Our target is a winged helix-turn-helix domain-containing protein from Sutterella, possibly just one domain of it: MVDSRPIHLTGTEFKVLATLMRHKDKVLSHEYLLRTVWGPEYVGETHYVRVVIARLRQKLKEVGFNAELIRAVSGIGYVMETAVAKGEPIS

Our starting binder is this nanobody: QVQLQESGGGLVQAGGSLRLSCAASGSISSFLFVGWYRQAPGKLRELVAAIFINGFAYYADSVKGRFTISRDNAKNTVYLQMNSLKAEDTAVYYCNAQLTTIGTSKSYWGQGTQVTVSS

Co-folded model of the target and the binder:
């Protein structure tokens, strides 16, 4: 059930989402997201990106967005897609 | 506090078109997104389309290619152009606006507008 709960985003969550939206359909690497949102001194801290993406996915799913709106590209990074082919698995 | 009013619903034959409007009583330019949801009798409410603060548009797979969401910030209005309507698009359509600010998150709903697609 999709309900009227408000979505609260932290500043970091908002910046990651905004960055993905700005580059829709482009795979953004862990390092690009770290450098862009946290700063160049955070290069290598890929866990920060994973935690924020997981929180974003959950919050967006709770208000009805497709879980694949933000897709992980294994070992590389993340992409926000406007089109996902139904009937074919995406790994 | 923002109030939302939907309009543009009605009875239309399959294959036809309707344009829904969601008029806001205040600025919507800073909202995280404004979305259209629909609920058919006996079904769960589902997200159909949303337009984010930066203009990114999202569509559910069931309406992609047929529906278009757009926003006019000067008029504080979000539109849903619905083309190639099908019987399964019959539902009450609701507008939702999600405000996200530091320390505050609010969700505003309109009262809904009925769309009925006859076959």
């Amino acid at each position: 059930m999709v309900d009227s709960r408000p979505i609260h985003l932290t500043g970091t969550e908002f910046k990651v989402l905004a960055t993905l939206m700005r580059h829709k359909d482009k795979v953004l690497s862990h390092e690009y997201l770290l450098r862009t949102v946290w700063g160049p001194e955070y290069v290598g801290e890929t866990h920060y990106v994973r935690v924020v993406i997981a929180r974003l996915r959950q919050k967006l799913k709770e208000v009805g967005f497709n879980a694949e709106l933000i897709r992980a590209v294994s070992g590389i990074g993340y992409v926000m897609e406007t089109a996902v082919a139904k009937g074919e698995p995406i790994s | 506090q923002v109030q939302l009013q939907e309009s543009g619903g009605g009875l239309v034959q399959a294959g036809g078109s309707l344009r829904l409007s969601c008029a806001a009583s205040g600025s919507i330019s800073s909202f995280l997104f404004v979305g259209w949801y629909r609920q058919a009798p006996g079904k769960l409410r589902e997200l159909v389309a949303a337009i984010f603060i930066n203009g990114f548009a999202y569509y559910a797979d069931s309406v992609k290619g047929r529906f278009t969401i757009s926003r006019d910030n000067a008029k504080n209005t979000v539109y849903l152009q619905m083309n190639s309507l099908k019987a399964e698009d019959t539902a009450v359509y609701y507008c939702n606006a999600q405000l996200t600010t530091i320390g505050t998150s609010k969700s505003y709903w309109g009262q809904g507008t009925q769309v009925t697609v006859s076959s």

Residues are numbered sequentially along each chain, without an antibody numbering scheme. Every structure and outcome here is a prediction, with no measured affinity behind it.

The site has two parts. One is the target's N-terminal loop, where the binder's CDR3 makes hydrogen bonds to the backbone of Ser4 and Ile7. The other is a largely hydrophobic surface that includes the target's helical residues Leu17, Met21 and Val63 and its loop residues Phe65 and Leu69. The binder covers this surface with CDR1, CDR2 and part of its framework. Each candidate is built on the current lead, which is initially the starting design.

## Candidate 1: position 33

We begin in CDR1 with phenylalanine 33 to valine, and the predicted effect is strongly negative. The original ring rests against the target's Ile7, Val63 and Phe65, bridging both parts of the site. With valine, no reliable binding arrangement emerges. It is still hydrophobic, but probably too short to span that space.

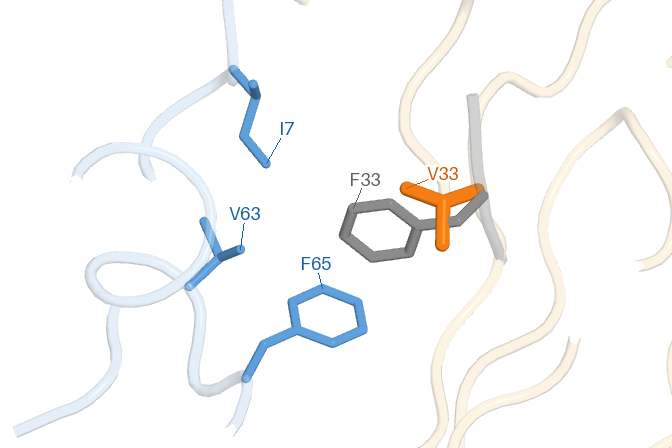
Phenylalanine 33 (gray) to valine (orange), overlaid on the earlier pose, with target Ile7, Val63 and Phe65 in blue. Dashes in these pictures mark polar contacts in a single prediction; the text counts only contacts that most of the models share.

## Candidate 2: position 98

Changing glutamine 98 to tyrosine in CDR3 has a large negative predicted effect. Glutamine hydrogen-bonds to the backbone of target Ile7, whereas the variant cannot be placed with confidence. A rigid aromatic ring is unlikely to reproduce the geometry of that flexible amide.

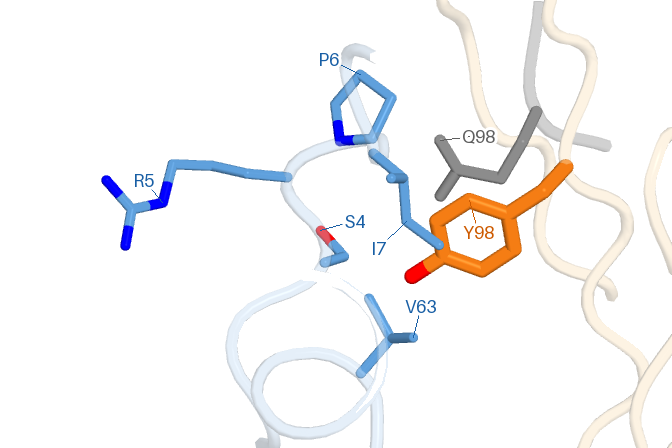
Glutamine 98 to tyrosine, with target Ser4 through Ile7 and Val63.

## Candidate 3: position 105

For serine 105 to threonine, also in CDR3, the prediction is sharply negative. Serine lies against target His8 and hydrogen-bonds both to it and to the Ile7 backbone. Threonine keeps a hydroxyl, yet the binder's position becomes uncertain, suggesting that even one extra methyl group is hard to accommodate.

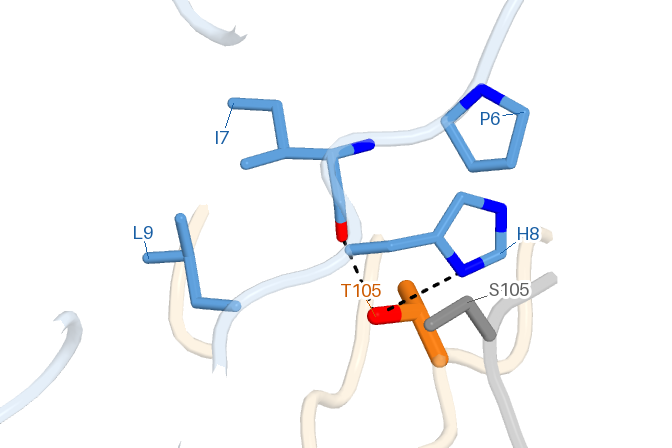
Serine 105 to threonine, beside target Pro6 through Leu9.

## Candidate 4: position 107

Serine 107 to aspartate gives a strongly negative predicted effect. This CDR3 serine touches target Pro6 and hydrogen-bonds to the Ser4 backbone; the variant yields no dependable complex. Aspartate's charged side chain cannot donate a hydrogen bond and is costly to bury, and either property could be responsible.

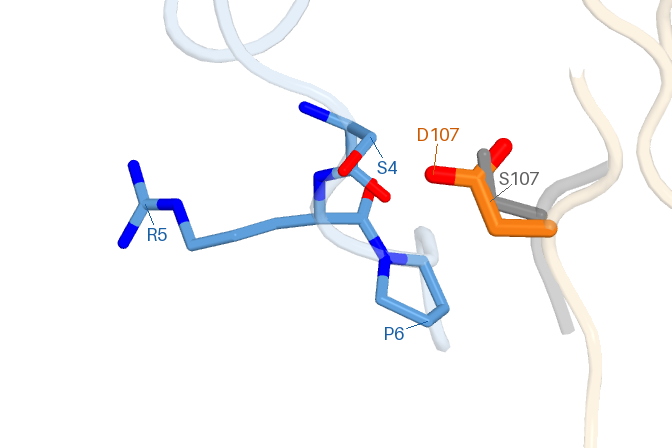
Serine 107 to aspartate, overlaid on the earlier pose near target Ser4, Arg5 and Pro6.

## Candidate 5: position 33

Back in CDR1, we try phenylalanine 33 to isoleucine. The predicted effect is negative by a wide margin. The ring's contacts with target Ile7, Val63 and Phe65 give way to an unresolved interface. Since isoleucine fails as valine does, this spot seems to need the reach or flat face of the ring.

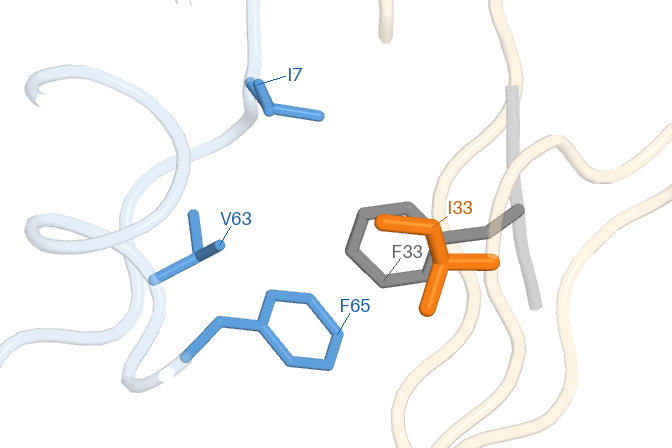
Phenylalanine 33 to isoleucine, among target Ile7, Val63 and Phe65.

## Candidate 6: position 58

In CDR2, tyrosine 58 to serine is predicted to have a heavily negative effect. Tyrosine lies against target Phe65 and Asn66 and hydrogen-bonds to the latter's backbone. The serine variant has no convincing placement, presumably because the ring's surface is gone and the hydroxyl falls short.

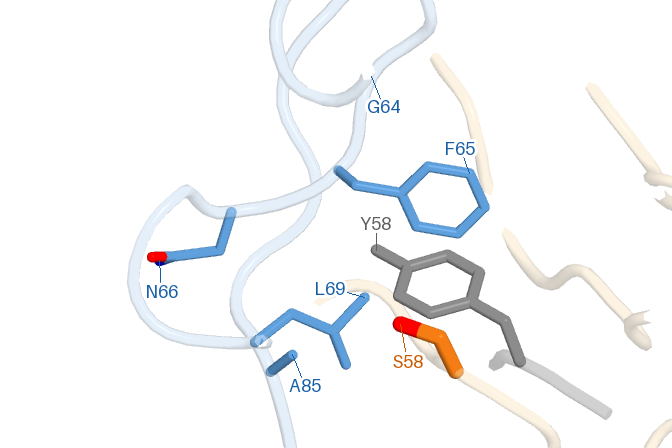
Tyrosine 58 to serine, with target Gly64, Phe65, Asn66 and Leu69.

## Candidate 7: position 103

Next is glycine 103 to tyrosine in CDR3, and the predicted effect is positive. Neither residue keeps a steady contact with the target, so contacts do not explain the gain. Replacing a flexible glycine might restrict the loop's shape, though that is conjecture. This candidate becomes the current lead, and Tyr103 is carried forward.

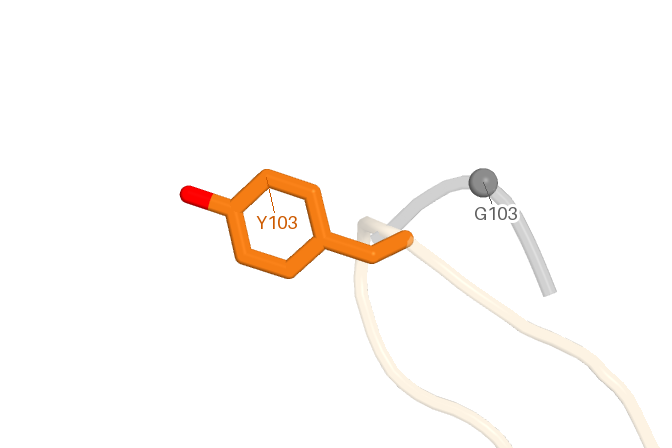
Glycine 103 to tyrosine, with the old binder overlaid on the new pose and no target residue near enough to draw.

## Candidate 8: position 106

Lysine 106 to arginine brings a large negative predicted effect. The CDR3 lysine only grazes target Pro6, and arginine preserves its charge, yet the binder no longer docks reliably. So faint a contact offers little explanation, but we learn that a conservative substitution at the edge can still be costly.

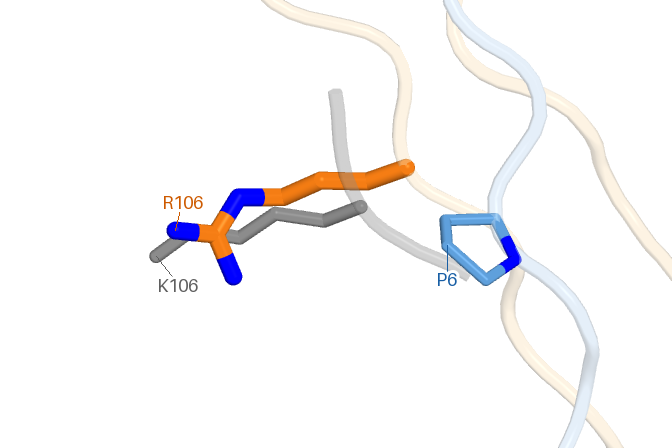
Lysine 106 to arginine, near target Pro6.

## Candidate 9: position 105

With serine 105 to isoleucine, the predicted effect is strongly negative. Isoleucine has no hydroxyl to offer target His8 or the Ile7 backbone, and no trustworthy pose results. Like threonine, it branches close to the main chain, where it may crowd the target's loop.

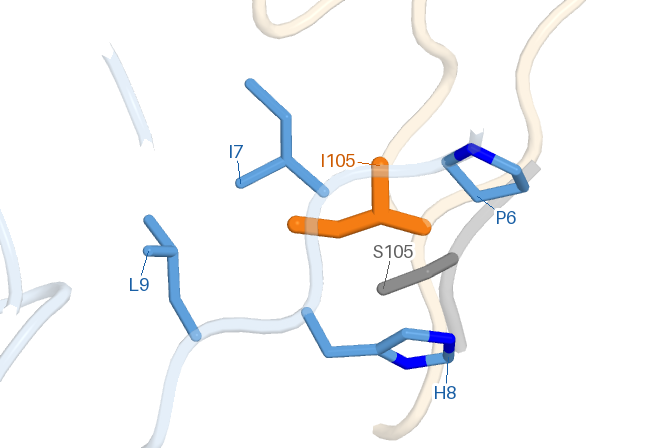
Serine 105 to isoleucine, overlaid on the earlier pose beside target Pro6 through Leu9.

## Candidate 10: position 105

What about serine 105 to arginine? The prediction is steeply negative. Serine's close fit to target Ile7 and His8 is replaced by an uncertain arrangement. Arginine is a good hydrogen-bond donor, but its polar end probably sits too far out along the side chain to serve here.

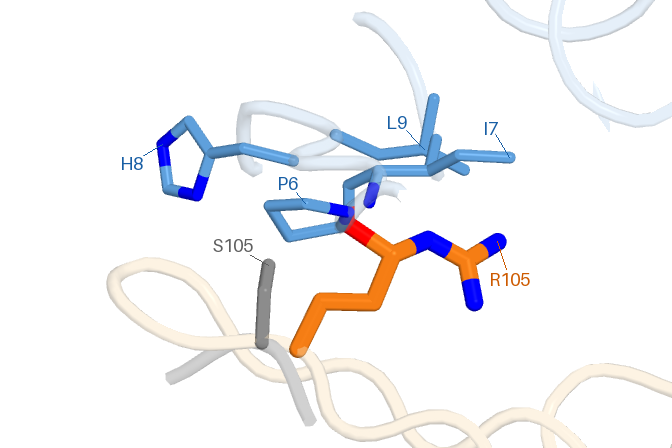
Serine 105 to arginine, with target Pro6 through Leu9.

## Candidate 11: position 98

Glutamine 98 to leucine has a strongly negative predicted effect. In the current lead, glutamine hydrogen-bonds to the backbone of target Arg5 and Ile7. Leucine is roughly similar in size but nonpolar, and leaves the complex poorly defined. Together with the tyrosine result, this points to a need for the amide itself.

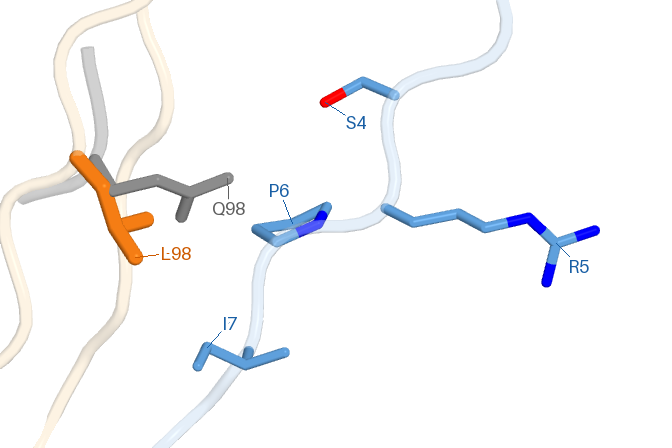
Glutamine 98 to leucine, alongside target Ser4 through Ile7.

## Candidate 12: position 58

When we change tyrosine 58 to leucine, the predicted effect is large and negative. Tyrosine both covers target Phe65 and Asn66 and bonds to the Asn66 backbone; with leucine, we cannot say where the binder sits. Hydrophobic bulk alone appears to be an inadequate substitute for a ring tipped with a hydroxyl.

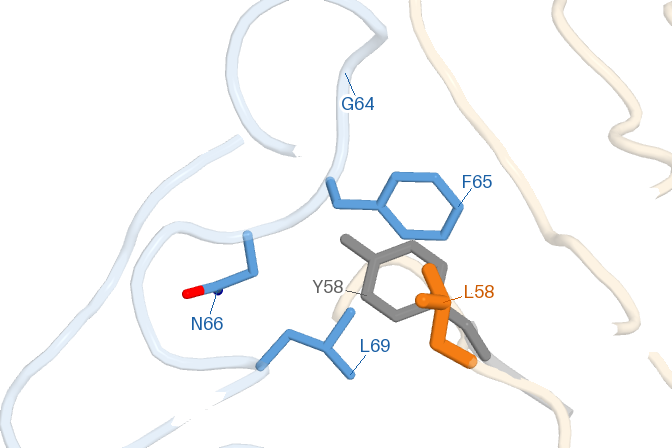
Tyrosine 58 to leucine, overlaid on the earlier pose near target Gly64, Phe65, Asn66 and Leu69.

## Candidate 13: position 105

Serine 105 to histidine comes out strongly negative in the prediction. No credible interface replaces the one in which serine bonds to target Ile7 and His8. Histidine can donate and accept hydrogen bonds too, but its ring likely needs more room than the chains leave between them.

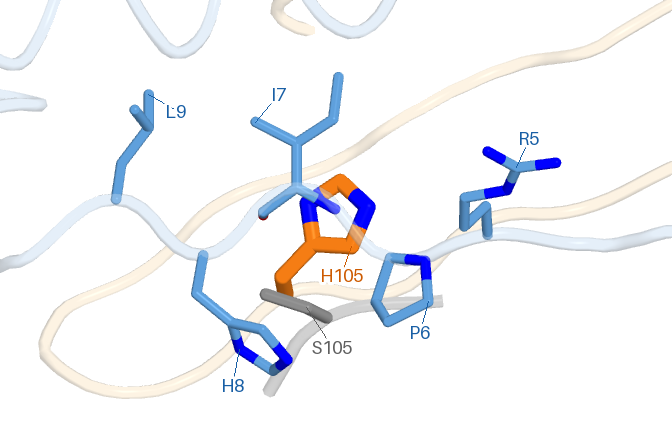
Serine 105 to histidine, beside target Arg5 through Leu9.

## Candidate 14: position 52

For phenylalanine 52 to leucine in CDR2, we find a large negative predicted effect. The ring contacts target Met21, Phe65 and Met80, while the leucine variant finds no well-supported pose. Methionines and aromatic residues pair favorably with a flat ring, and the smaller leucine may fill this space poorly.

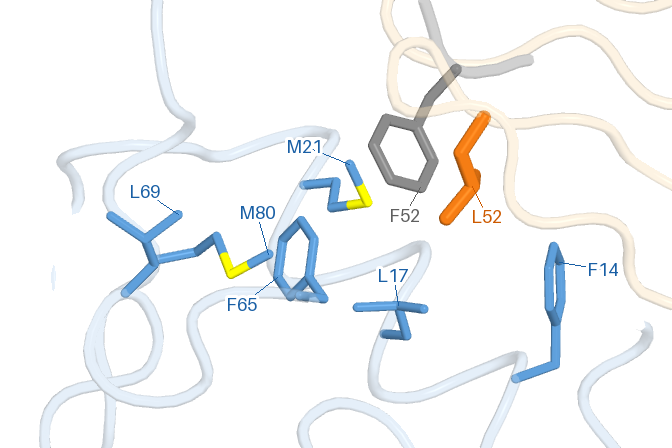
Phenylalanine 52 to leucine, among target residues including Met21, Phe65 and Met80.

## Candidate 15: position 53

One residue along, isoleucine 53 to phenylalanine has a positive predicted effect. Isoleucine only brushes target Met21, whereas phenylalanine settles against Phe14, Ala18 and Met21. Their spacing puts them on one face of a helix, and covering that hydrophobic strip plausibly explains the gain.

Other contacts adjust. Binder Leu32 trades target Leu17 for Leu9 and Phe14, binder Phe56 trades target Glu81 for Met21, and binder Phe52 loses target Met80. The current lead now carries both Phe53 and Tyr103.

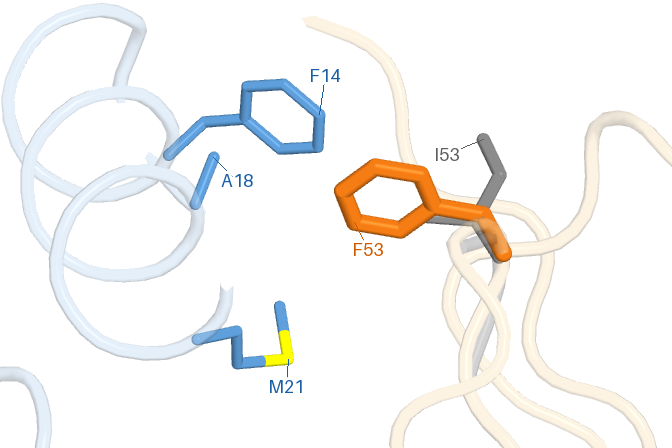
Isoleucine 53 to phenylalanine, with target Phe14, Ala18 and Met21.

## Candidate 16: position 58

Tyrosine 58 to leucine returns on this new lead, with a strongly negative predicted effect. This time there is a pose to inspect. Leucine retains contact with target Phe65 and Leu69 but loses Asn66, including the backbone hydrogen bond. Binder Phe53 and Asn54 also let go of target Met21, and binder Phe56 of target Leu69. Tyrosine may therefore help seat much of CDR2.

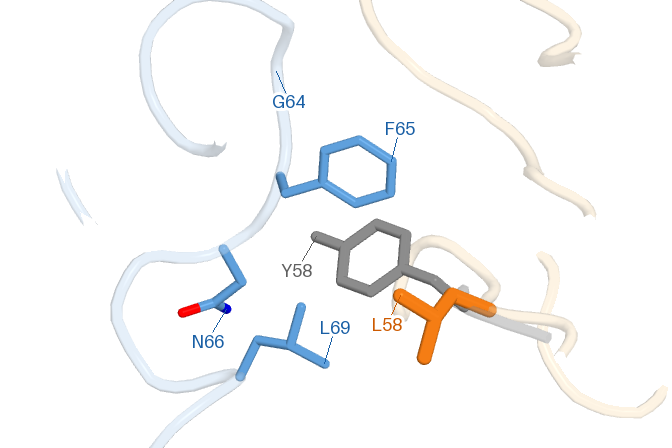
Tyrosine 58 to leucine, with target Gly64, Phe65, Asn66 and Leu69.

## Candidate 17: position 105

With serine 105 to leucine, the predicted effect is deeply negative. Serine's bonds to target Ile7 and His8 give way to an unreliable placement. Leucine branches farther out than threonine or isoleucine, so early branching cannot be the whole story. Every replacement tried here is larger than serine, making crowding the simplest shared explanation.

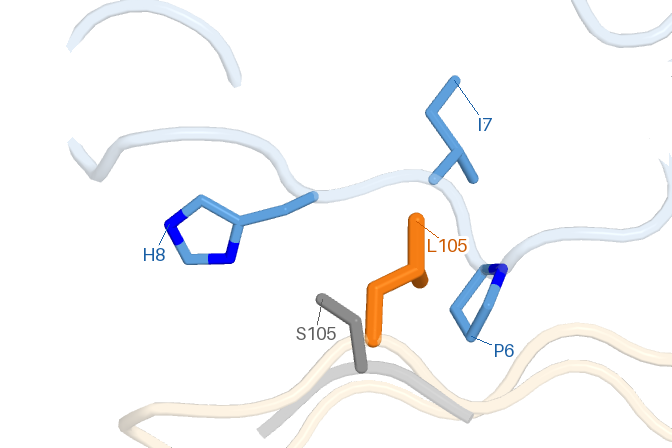
Serine 105 to leucine, overlaid on the earlier pose near target Pro6, Ile7 and His8.

## Candidate 18: position 52

Phenylalanine 52 to tryptophan produces a large negative predicted effect. The binder shifts, and the new ring meets target Ile7, Leu60 and Val63 instead of Met21 and Phe65. Binder Phe33, Asn54 and Thr100 lose their contacts with target Val63, Met21 and His8, respectively. Since the smaller leucine also fares badly, this position seems closely matched to phenylalanine's size and shape.

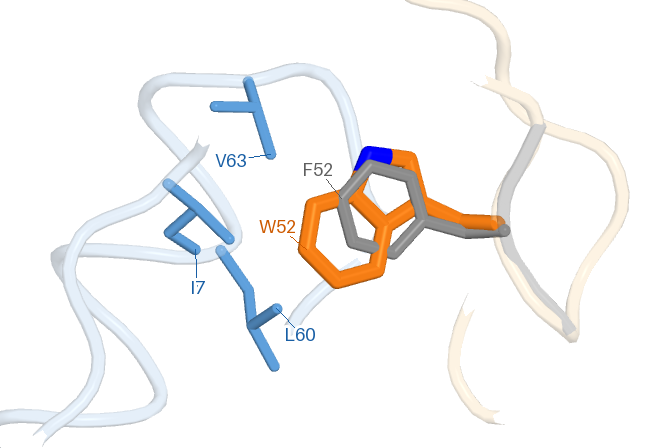
Phenylalanine 52 to tryptophan, with the old binder overlaid on the new pose near target Ile7, Leu60 and Val63.

## Candidate 19: position 59

For tyrosine 59 to lysine in CDR2, the predicted effect is essentially neutral. Neither side chain engages the target consistently, which may be why such different chemistry is tolerated right beside binder Tyr58. The current lead keeps its tyrosine.

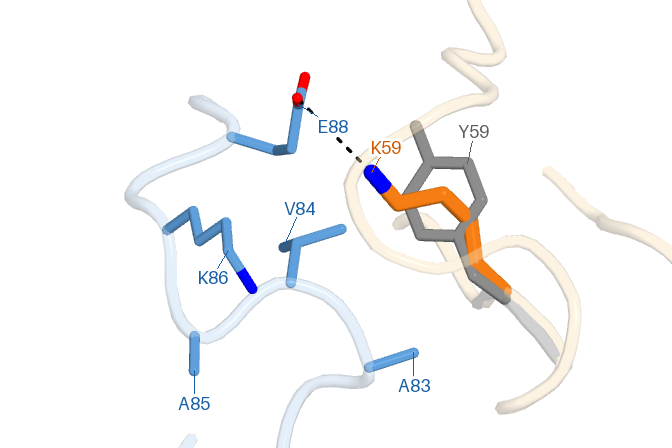
Tyrosine 59 to lysine, with target Ala83 through Lys86 and Glu88.

## The resulting design

The best design combines isoleucine 53 to phenylalanine with glycine 103 to tyrosine. Its modelled interface is confident, and the predicted effect relative to the start is strongly positive.

Here is its sequence: QVQLQESGGGLVQAGGSLRLSCAASGSISSFLFVGWYRQAPGKLRELVAAIFFNGFAYYADSVKGRFTISRDNAKNTVYLQMNSLKAEDTAVYYCNAQLTTIYTSKSYWGQGTQVTVSS

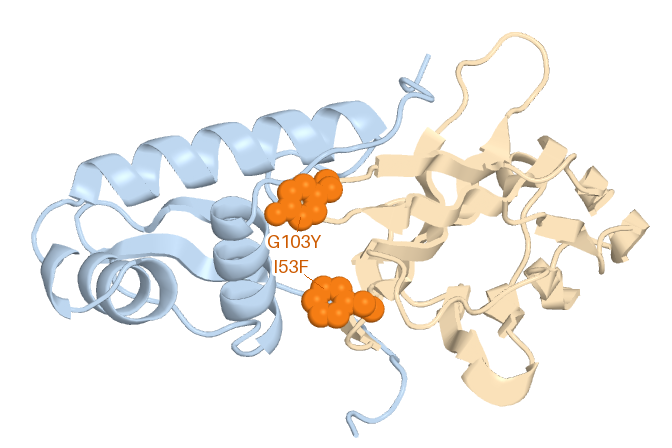
The whole final complex, with the target pale blue, the binder pale orange and the substituted Phe53 and Tyr103 side chains as orange spheres.

So what does this target want? On its hydrophobic surface, the predictions favor aromatic side chains of particular sizes: binder Phe33 against target Val63 and Phe65, Phe52 against target Met21 and Phe65, and Phe53 along the target's Phe14, Ala18 and Met21. Binder Tyr58 adds both a ring and a hydrogen bond to the target's Asn66 backbone. Binder Phe56, Thr100 and framework residues such as Tyr37 and Leu47 also line the interface, though no substitution tests them.

Along the target's N-terminal loop, the predictions favor neutral polar residues that can bond to the backbone: glutamine at binder position 98 and small serines at 105 and 107. They also prefer Tyr103 to glycine and Lys106 to arginine, for reasons the contacts leave open.

They argue against replacing the rings at 33, 52 and 58 with smaller side chains, enlarging 52 or 105, removing the amide at 98, or placing aspartate at 107. The favored approach is to preserve those close fits and add hydrophobic contact where, as at position 53, a side chain only just reaches the target.